# Reading a minibinder interface: the DUF4259 domain-containing protein

The starting design is an 89-residue minibinder that meets its target, a DUF4259 domain-containing protein from Bacteroidota, through its second and third helices. All structures and outcomes here are computed, and none has been checked by experiment.

Target: MGAWGNRNFENDGAIDWLNDFLAKPSENRLKEVFHFIVDQEEFIDSDESFEALAAAEIVAAQKGAKSEDFPKEIADNKFSKVIDWELLTQLAIKVVDKILHFPGHSELRELWLESDEYEQWVSVQQDLIERLRGKGD

Starting design: SLLFEKAALLSPKQARLIRKSLRDIELAKEAENVKSIPFVLRELGFRVRFFAPGYPEIRRAYEEVKEEVEAAIERLEREQRRRGGHHHQ

Predicted structure:
Amino acid sequence: MGAWGNRNFENDGAIDWLNDFLAKPSENRLKEVFHFIVDQEEFIDSDESFEALAAAEIVAAQKGAKSEDFPKEIADNKFSKVIDWELLTQLAIKVVDKILHFPGHSELRELWLESDEYEQWVSVQQDLIERLRGKGD
Amino acid sequence: SLLFEKAALLSPKQARLIRKSLRDIELAKEAENVKSIPFVLRELGFRVRFFAPGYPEIRRAYEEVKEEVEAAIERLEREQRRRGGHHHQ
């Protein structure tokens, strides 16, 4: 999965997933990418991590706390009000935390550890968690 | 590539991940995305080390890919310096 920066939409996986999600938005599609991460016991691959982090940014944006680099073409999108955004918020926080801190193998974390951008990447994810918790007003 | 074929010695999920990295490298090369190519090469290397430590055929095939990709990166970086290097003329 190609990446040209450490932010959550600066990679092909996030962009491809986002385009697919926008064609048919649903709560189940958000839950799916979060559960792929939650259910991993040994190895969390970077492909699923890119998708889950993009989905977590969507959840933060729906709560009014979008990132500065959130895609402009969807910045004003309103997704269904029947979606359980509180549930998705709790899942998103768990997912971002696991990608950062999973004691097993988090491939995306390992790839950033092998670069000079690790601390910047960690800061991106810590900011996302803060926004999901409602501290990013 | 030989690595693409030899990945079949691994589990279906492991083979799929290695083959995806190989395809992503080619896409990044075609797009001349100099920043993405090293990232995906590291991804491929990590997958080979983690999934195939007992497969010397796979490791040798990976080293061939690595040499080819590193040469491609250097060529693209030289080309980008030429295009952006008119302040050196």
């Amino acid at each position: 999965m190609g990446a040209w920066g450490n932010r959550n939409f600066e990679n092909d996986g996030a962009i491809d997933w986002l385009n697919d999600f926008l064609a048919k938005p649903s709560e189940n599609r958000l839950k799916e990418v979060f559960h792929f991460i939650v259910d991993q016991e040994e190895f969390i691959d970077s492909d699923e991590s890119f998708e889950a982090l993009a989905a977590a940014e969507i959840v933060a944006a729906q709560k009014g706390a979008k990132s500065e680099d959130f895609p402009k073409e969807i910045a004003d999108n309103k997704f269904s009000k029947v979606i359980d955004w509180e549930l998705l918020t709790q899942l998103a926080i768990k997912v971002v935390d696991k990608i950062l801190h999973f004691p097993g193998h988090s491939e995306l974390r390992e790839l950033w550890l092998e670069s000079d951008e690790y601390e910047q990447w960690v800061s991106v994810q810590q900011d996302l968690i803060e926004r999901l918790r409602g501290k990013g007003d | 590539s030989l690595l693409f074929e030899k990945a079949a010695l691994l589990s279906p999920k492991q083979a799929r991940l290695i083959r995806k990295s190989l395809r992503d490298i080619e896409l990044a090369k075609e797009a001349e995305n100099v920043k993405s190519i090293p990232f995906v090469l590291r991804e491929l290397g990590f997958r080979v080390r983690f999934f195939a430590p007992g497969y010397p055929e796979i490791r040798r095939a990976y080293e061939e890919v690595k040499e080819e990709v590193e040469a491609a990166i250097e060529r693209l970086e030289r080309e980008q310096r030429r295009r952006g290097g008119h302040h050196h003329q």

On binder helix 3, F39 nestles against target A3, F50, L111 and W112, while F46, F50 and F51 gather around target F43. Binder R47 forms salt bridges with target D47 and E107, and binder R49 with target E114. On helix 2, K20 pairs with target D47.

Mutations are always in the binder, and each design is compared with the parent, the best design so far.

## 1. F39Y

Assume F39Y is introduced. Is binding predicted to drop?

Yes, it is predicted to drop. Tyrosine touches the same target residues as phenylalanine, so the contacts don't explain the loss. Its hydroxyl may be costly to bury in this nonpolar pocket.

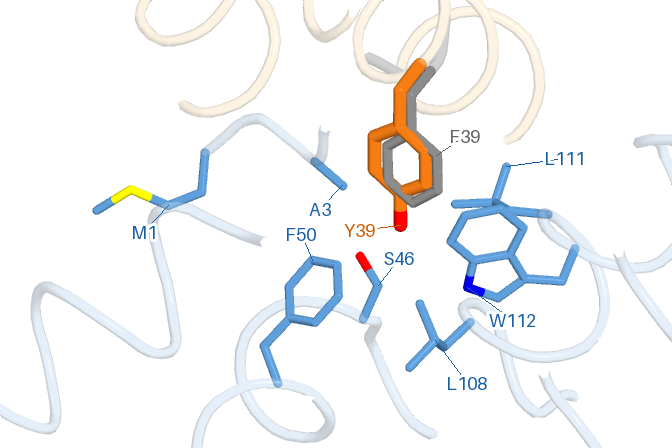
F39Y near target A3, F50, L111 and W112, with the old side chain gray, the new one orange and target residues blue. Each close-up shows one of several predicted models, with close polar atoms joined by dashes; the text goes by what most predictions agree on, which may be fewer bonds.

## 2. F50R

How would you describe the impact of F50R on binding?

Positive, by prediction. The helix 3 phenylalanine rests against target F43 and H105. Arginine still lies against F43 and adds hydrogen bonds to target H105 and the backbones of E42 and G104. These loops seem to suit a long side chain with a polar tip. This design becomes the parent.

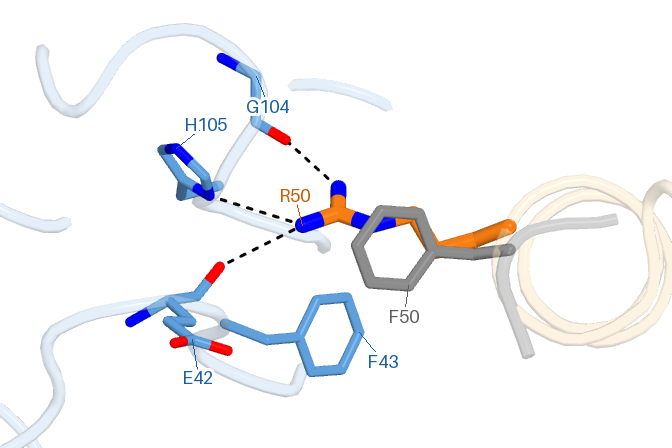
F50R with target E42, F43, G104 and H105.

## 3. K13F, S36N, R47H, R49E

Would K13F, S36N, R47H and R49E be worth keeping?

No, predicted binding declines sharply, and no reliable complex emerges. The arginines that pair with target D47, E107 and E114 are gone, and E49 could repel E114. Charge is a plausible cause, though the mutations cannot be separated.

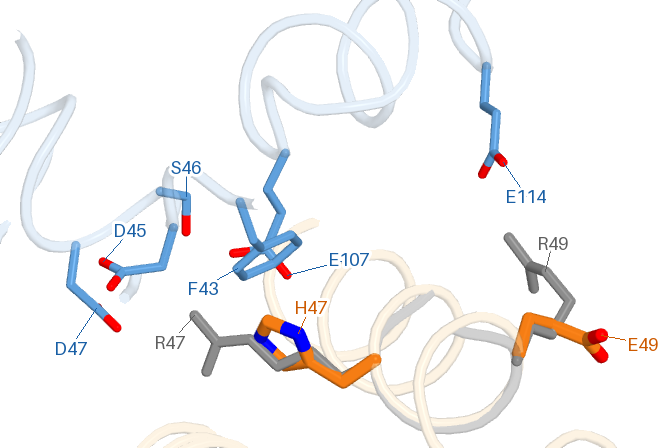
R47H and R49E laid onto the parent's pose, near target D47, E107 and E114.

## 4. L17V, D24E, F39Q, V40A

Should I prioritize L17V, D24E, F39Q and V40A?

No, expected binding falls steeply, and the binder's placement is uncertain. Glutamine puts a polar group where F39 fills the hydrophobic pocket, and valine shortens L17, which leans on target F43 and D45. Either could contribute, as could the other mutations.

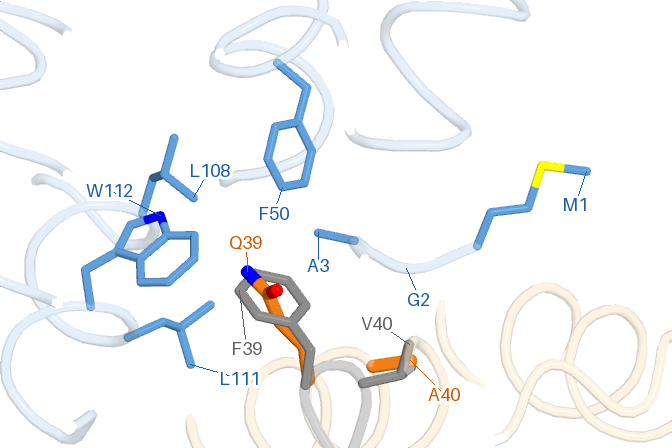
F39Q and V40A near target M1, G2, A3, F50 and L111.

## 5. S11P, K13R, A28V, S36A

Do S11P, K13R, A28V and S36A improve complementarity with the target?

Yes, modelled binding improves. Where K13 only grazes target Q40, arginine hydrogen-bonds to Q40 and the F43 backbone and forms a salt bridge with target D45. A36 gives up serine's hydrogen bond to the target A3 backbone but sits against G2 and A3. V28 brushes target G2 and D12, P11 makes no lasting contact, and binder K35 loosens from target W4.

R13 is an appealing explanation, but no mutation is tested alone. All four carry forward in the new parent.

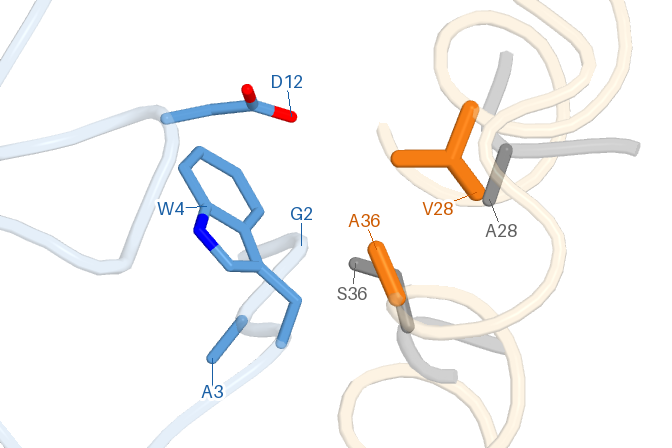
S36A and A28V with target G2, A3, W4 and D12.

## 6. K35Y, F39Y, R47H, F51L

What is the expected outcome of K35Y, F39Y, R47H and F51L?

Binding is likely much impaired, with no trustworthy pose. F39Y is already unfavorable alone. Histidine probably cannot sustain R47's salt bridges, and leucine removes a ring that meets target F43.

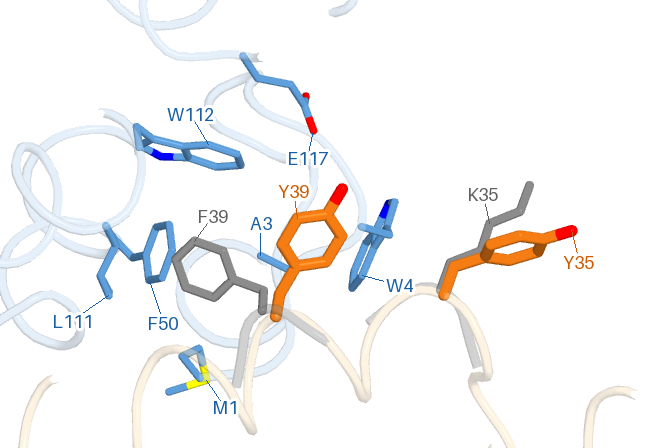
F39Y and K35Y laid onto the parent's pose, near target A3, W4, F50 and W112.

## 7. D24W, A36W, V40I, R42L

Suppose D24W, A36W, V40I and R42L are introduced. Is binding predicted to drop?

Yes, by a wide margin. W24 reaches target D12 and W36 reaches target W4, while I40 stays on target M1. However, the hydrogen bonds from binder D24 and R42 to the target M1 and L111 backbones disappear, as does K20's salt bridge with target D47. The added bulk may shift the binder out of register.

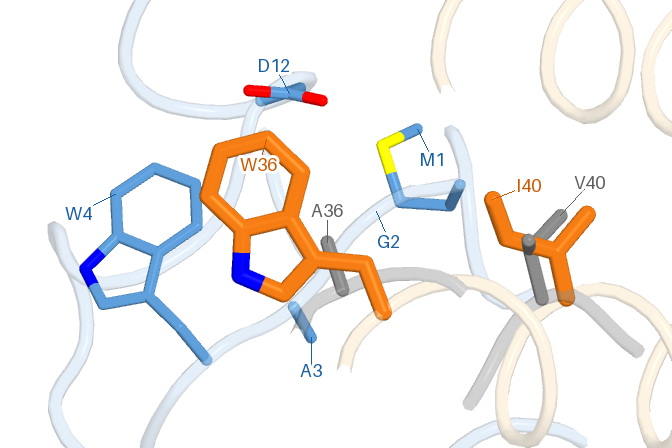
A36W and V40I with target M1, G2, A3 and W4.

## 8. A36F

How does A36F affect binding?

The predicted effect is strongly negative. Alanine fits against target G2 and A3, whereas phenylalanine meets W4 instead. Binder V40 and E43 lose their hold on target M1, although R50 regains a hydrogen bond to the target E42 backbone. The ring probably pries the helix away from the target's N-terminus.

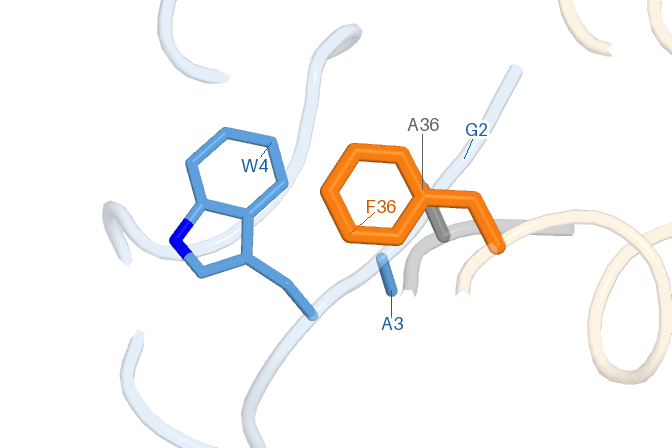
A36F with target G2, A3 and W4.

## 9. K20M, A36L, E43N, F51M

If K20M, A36L, E43N and F51M were adopted, would they be worth keeping?

No, computed binding declines greatly. M20 touches target D47 without a salt bridge, and N43 keeps the hydrogen bond to target S46 but loses the one to the M1 backbone. M51 stays on target F43. L36 extends to target W4, while binder F39 slips off target L111. Crowding and lost polar contacts may both matter.

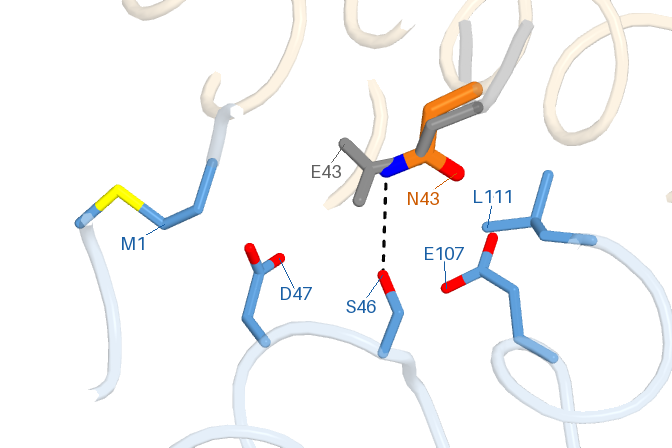
E43N with target M1, S46, D47, E107 and L111.

## 10. N33L, R47N, R49H, F51Y

Does a design with N33L, R47N, R49H and F51Y deserve priority?

No, predicted binding falls heavily, and no dependable pose is found. Asparagine and histidine are shorter than arginine and largely uncharged, probably making poor partners for target D47, E107 and E114. The other mutations may share the blame.

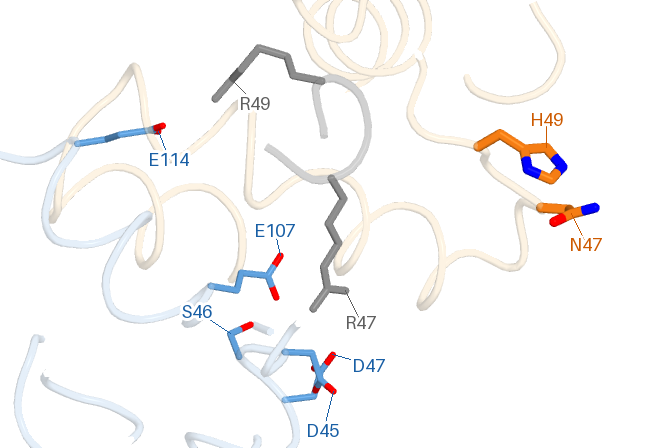
R47N and R49H laid onto the parent's pose, near target D47, E107 and E114.

## 11. E43F

Does E43F improve complementarity at the interface?

No, modelled binding worsens substantially. Glutamate sits close to acidic target D47 and E107, so removing its charge might look attractive. Yet it also hydrogen-bonds to target S46 and the M1 backbone. Phenylalanine offers only packing, against target M1, F50 and L111, and binder A36 loses contact with target G2 and A3. The hydrogen bonds and slimmer shape seem to outweigh any repulsion.

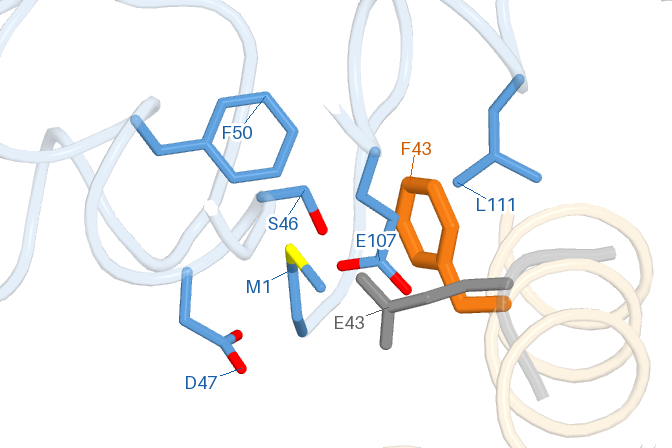
E43F with target M1, S46, D47, F50, E107 and L111.

## 12. L17I, N33L, R47E, R49I

How are L17I, N33L, R47E and R49I expected to compare with the parent?

They are predicted to bind far worse, with no convincing complex. E47 would bring negative charge beside target D47 and E107, and I49 cannot form a salt bridge with target E114. Repulsion is plausible, though not isolated here.

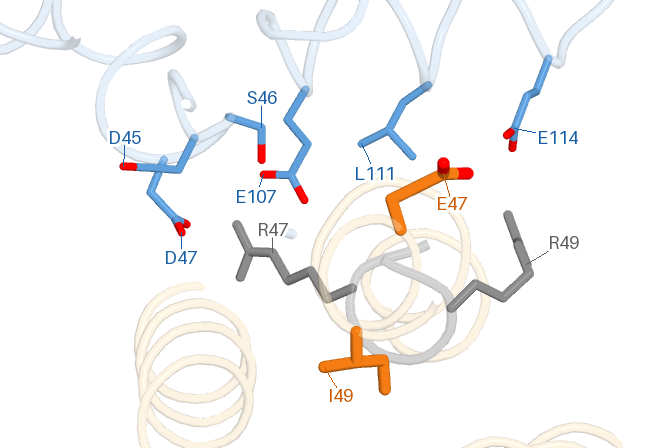
R47E and R49I laid onto the parent's pose, near target D47, E107 and E114.

## 13. R13M, L17F, E43L, F46D

Assume R13M, L17F, E43L and F46D are introduced. Is binding predicted to drop?

Yes, sharply, and the binder docks differently. M13 loses arginine's polar network, and D46 loses phenylalanine's packing against target F43, E107, E110 and L111. F17 now meets target D12, and L43 meets target I15. Too few anchors may remain to hold the original arrangement.

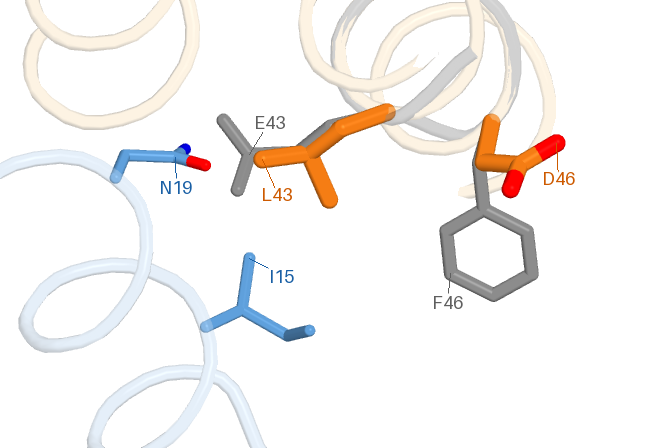
E43L and F46D with the old binder laid onto the new pose, showing target I15 and N19.

## 14. N33M

How would you describe the impact of N33M?

Very negative, according to the prediction, which yields no reliable pose. N33 lies in a binder loop and only skims target W4, so its contacts don't explain this. Asparagine may help shape the turn into helix 3. If so, N33L could also contribute in designs 10 and 12.

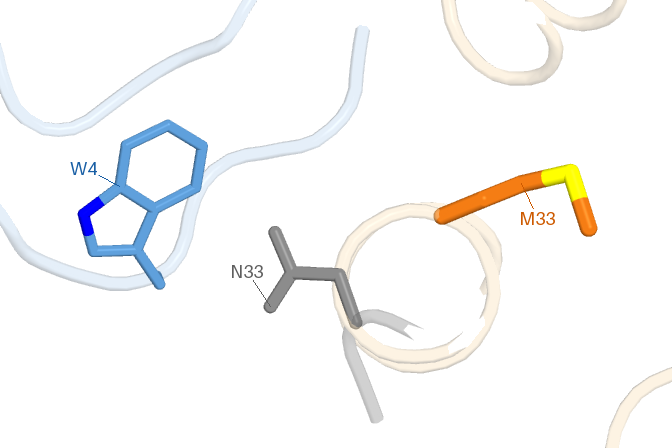
N33M laid onto the parent's pose, beside target W4.

## 15. R13G, K20Y, V28L, N33W

Are R13G, K20Y, V28L and N33W worth adopting?

No, expected binding declines severely, and the pose is unresolved. Glycine removes the side chain that engages target Q40, F43 and D45, tyrosine removes the charge facing target D47, and binder N33 is replaced again. No single cause can be picked out.

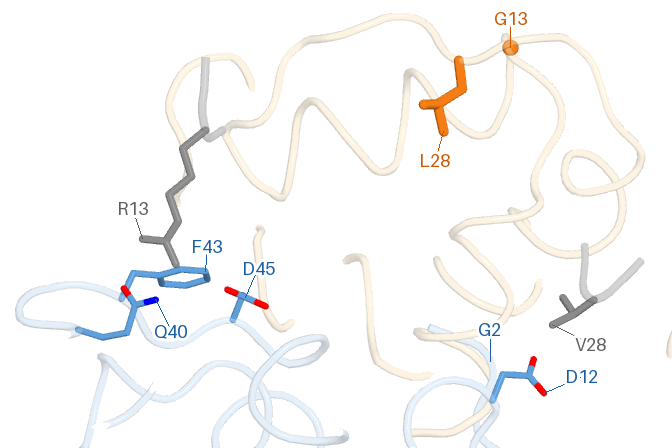
R13G and V28L laid onto the parent's pose, with target G2, D12, Q40, F43 and D45.

## 16. K35F, F39E, R42F, R47K

Should I prioritize K35F, F39E, R42F and R47K?

No, predicted binding falls a long way, without a credible pose. E39 would bury a charge in the hydrophobic pocket, and F42 lacks arginine's donor for the target L111 backbone. Lysine keeps the charge at binder position 47, but this combination cannot show whether that suffices.

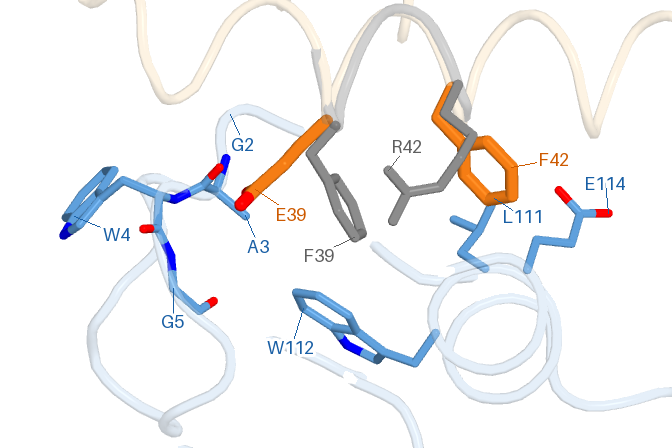
F39E and R42F laid onto the parent's pose, near target A3, L111, W112 and E114.

## What this target wants

The best is design 5, which combines F50R with S11P, K13R, A28V and S36A. It is predicted to bind far better than the start, with a confidently modelled interface.

Final design: SLLFEKAALLPPRQARLIRKSLRDIELVKEAENVKAIPFVLRELGFRVRRFAPGYPEIRRAYEEVKEEVEAAIERLEREQRRRGGHHHQ

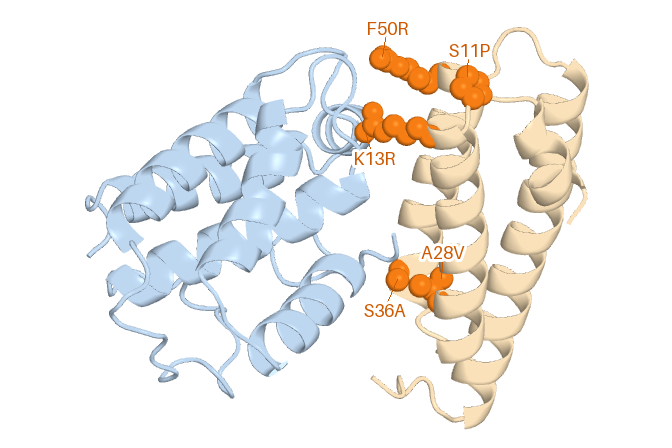
The final complex, with the target pale blue, the binder pale orange and side chains that differ from the start as orange spheres.

The predictions favor a hydrophobic center: binder F39 in the pocket around target L111 and W112, with binder L17, F46 and F51 against target F43. Around it, they favor positive side chains at binder positions 13, 20, 47 and 49, facing target D45, D47, E107 and E114, though that evidence comes from combined mutations. Single mutations support arginine at binder position 50, hydrogen-bonding glutamate at 43, a small residue at 36 and asparagine at 33.

They argue against polar groups at binder position 39, bulk against the target's N-terminus, negative charge at 47 or 49, and trading hydrogen bonds for extra hydrophobic surface.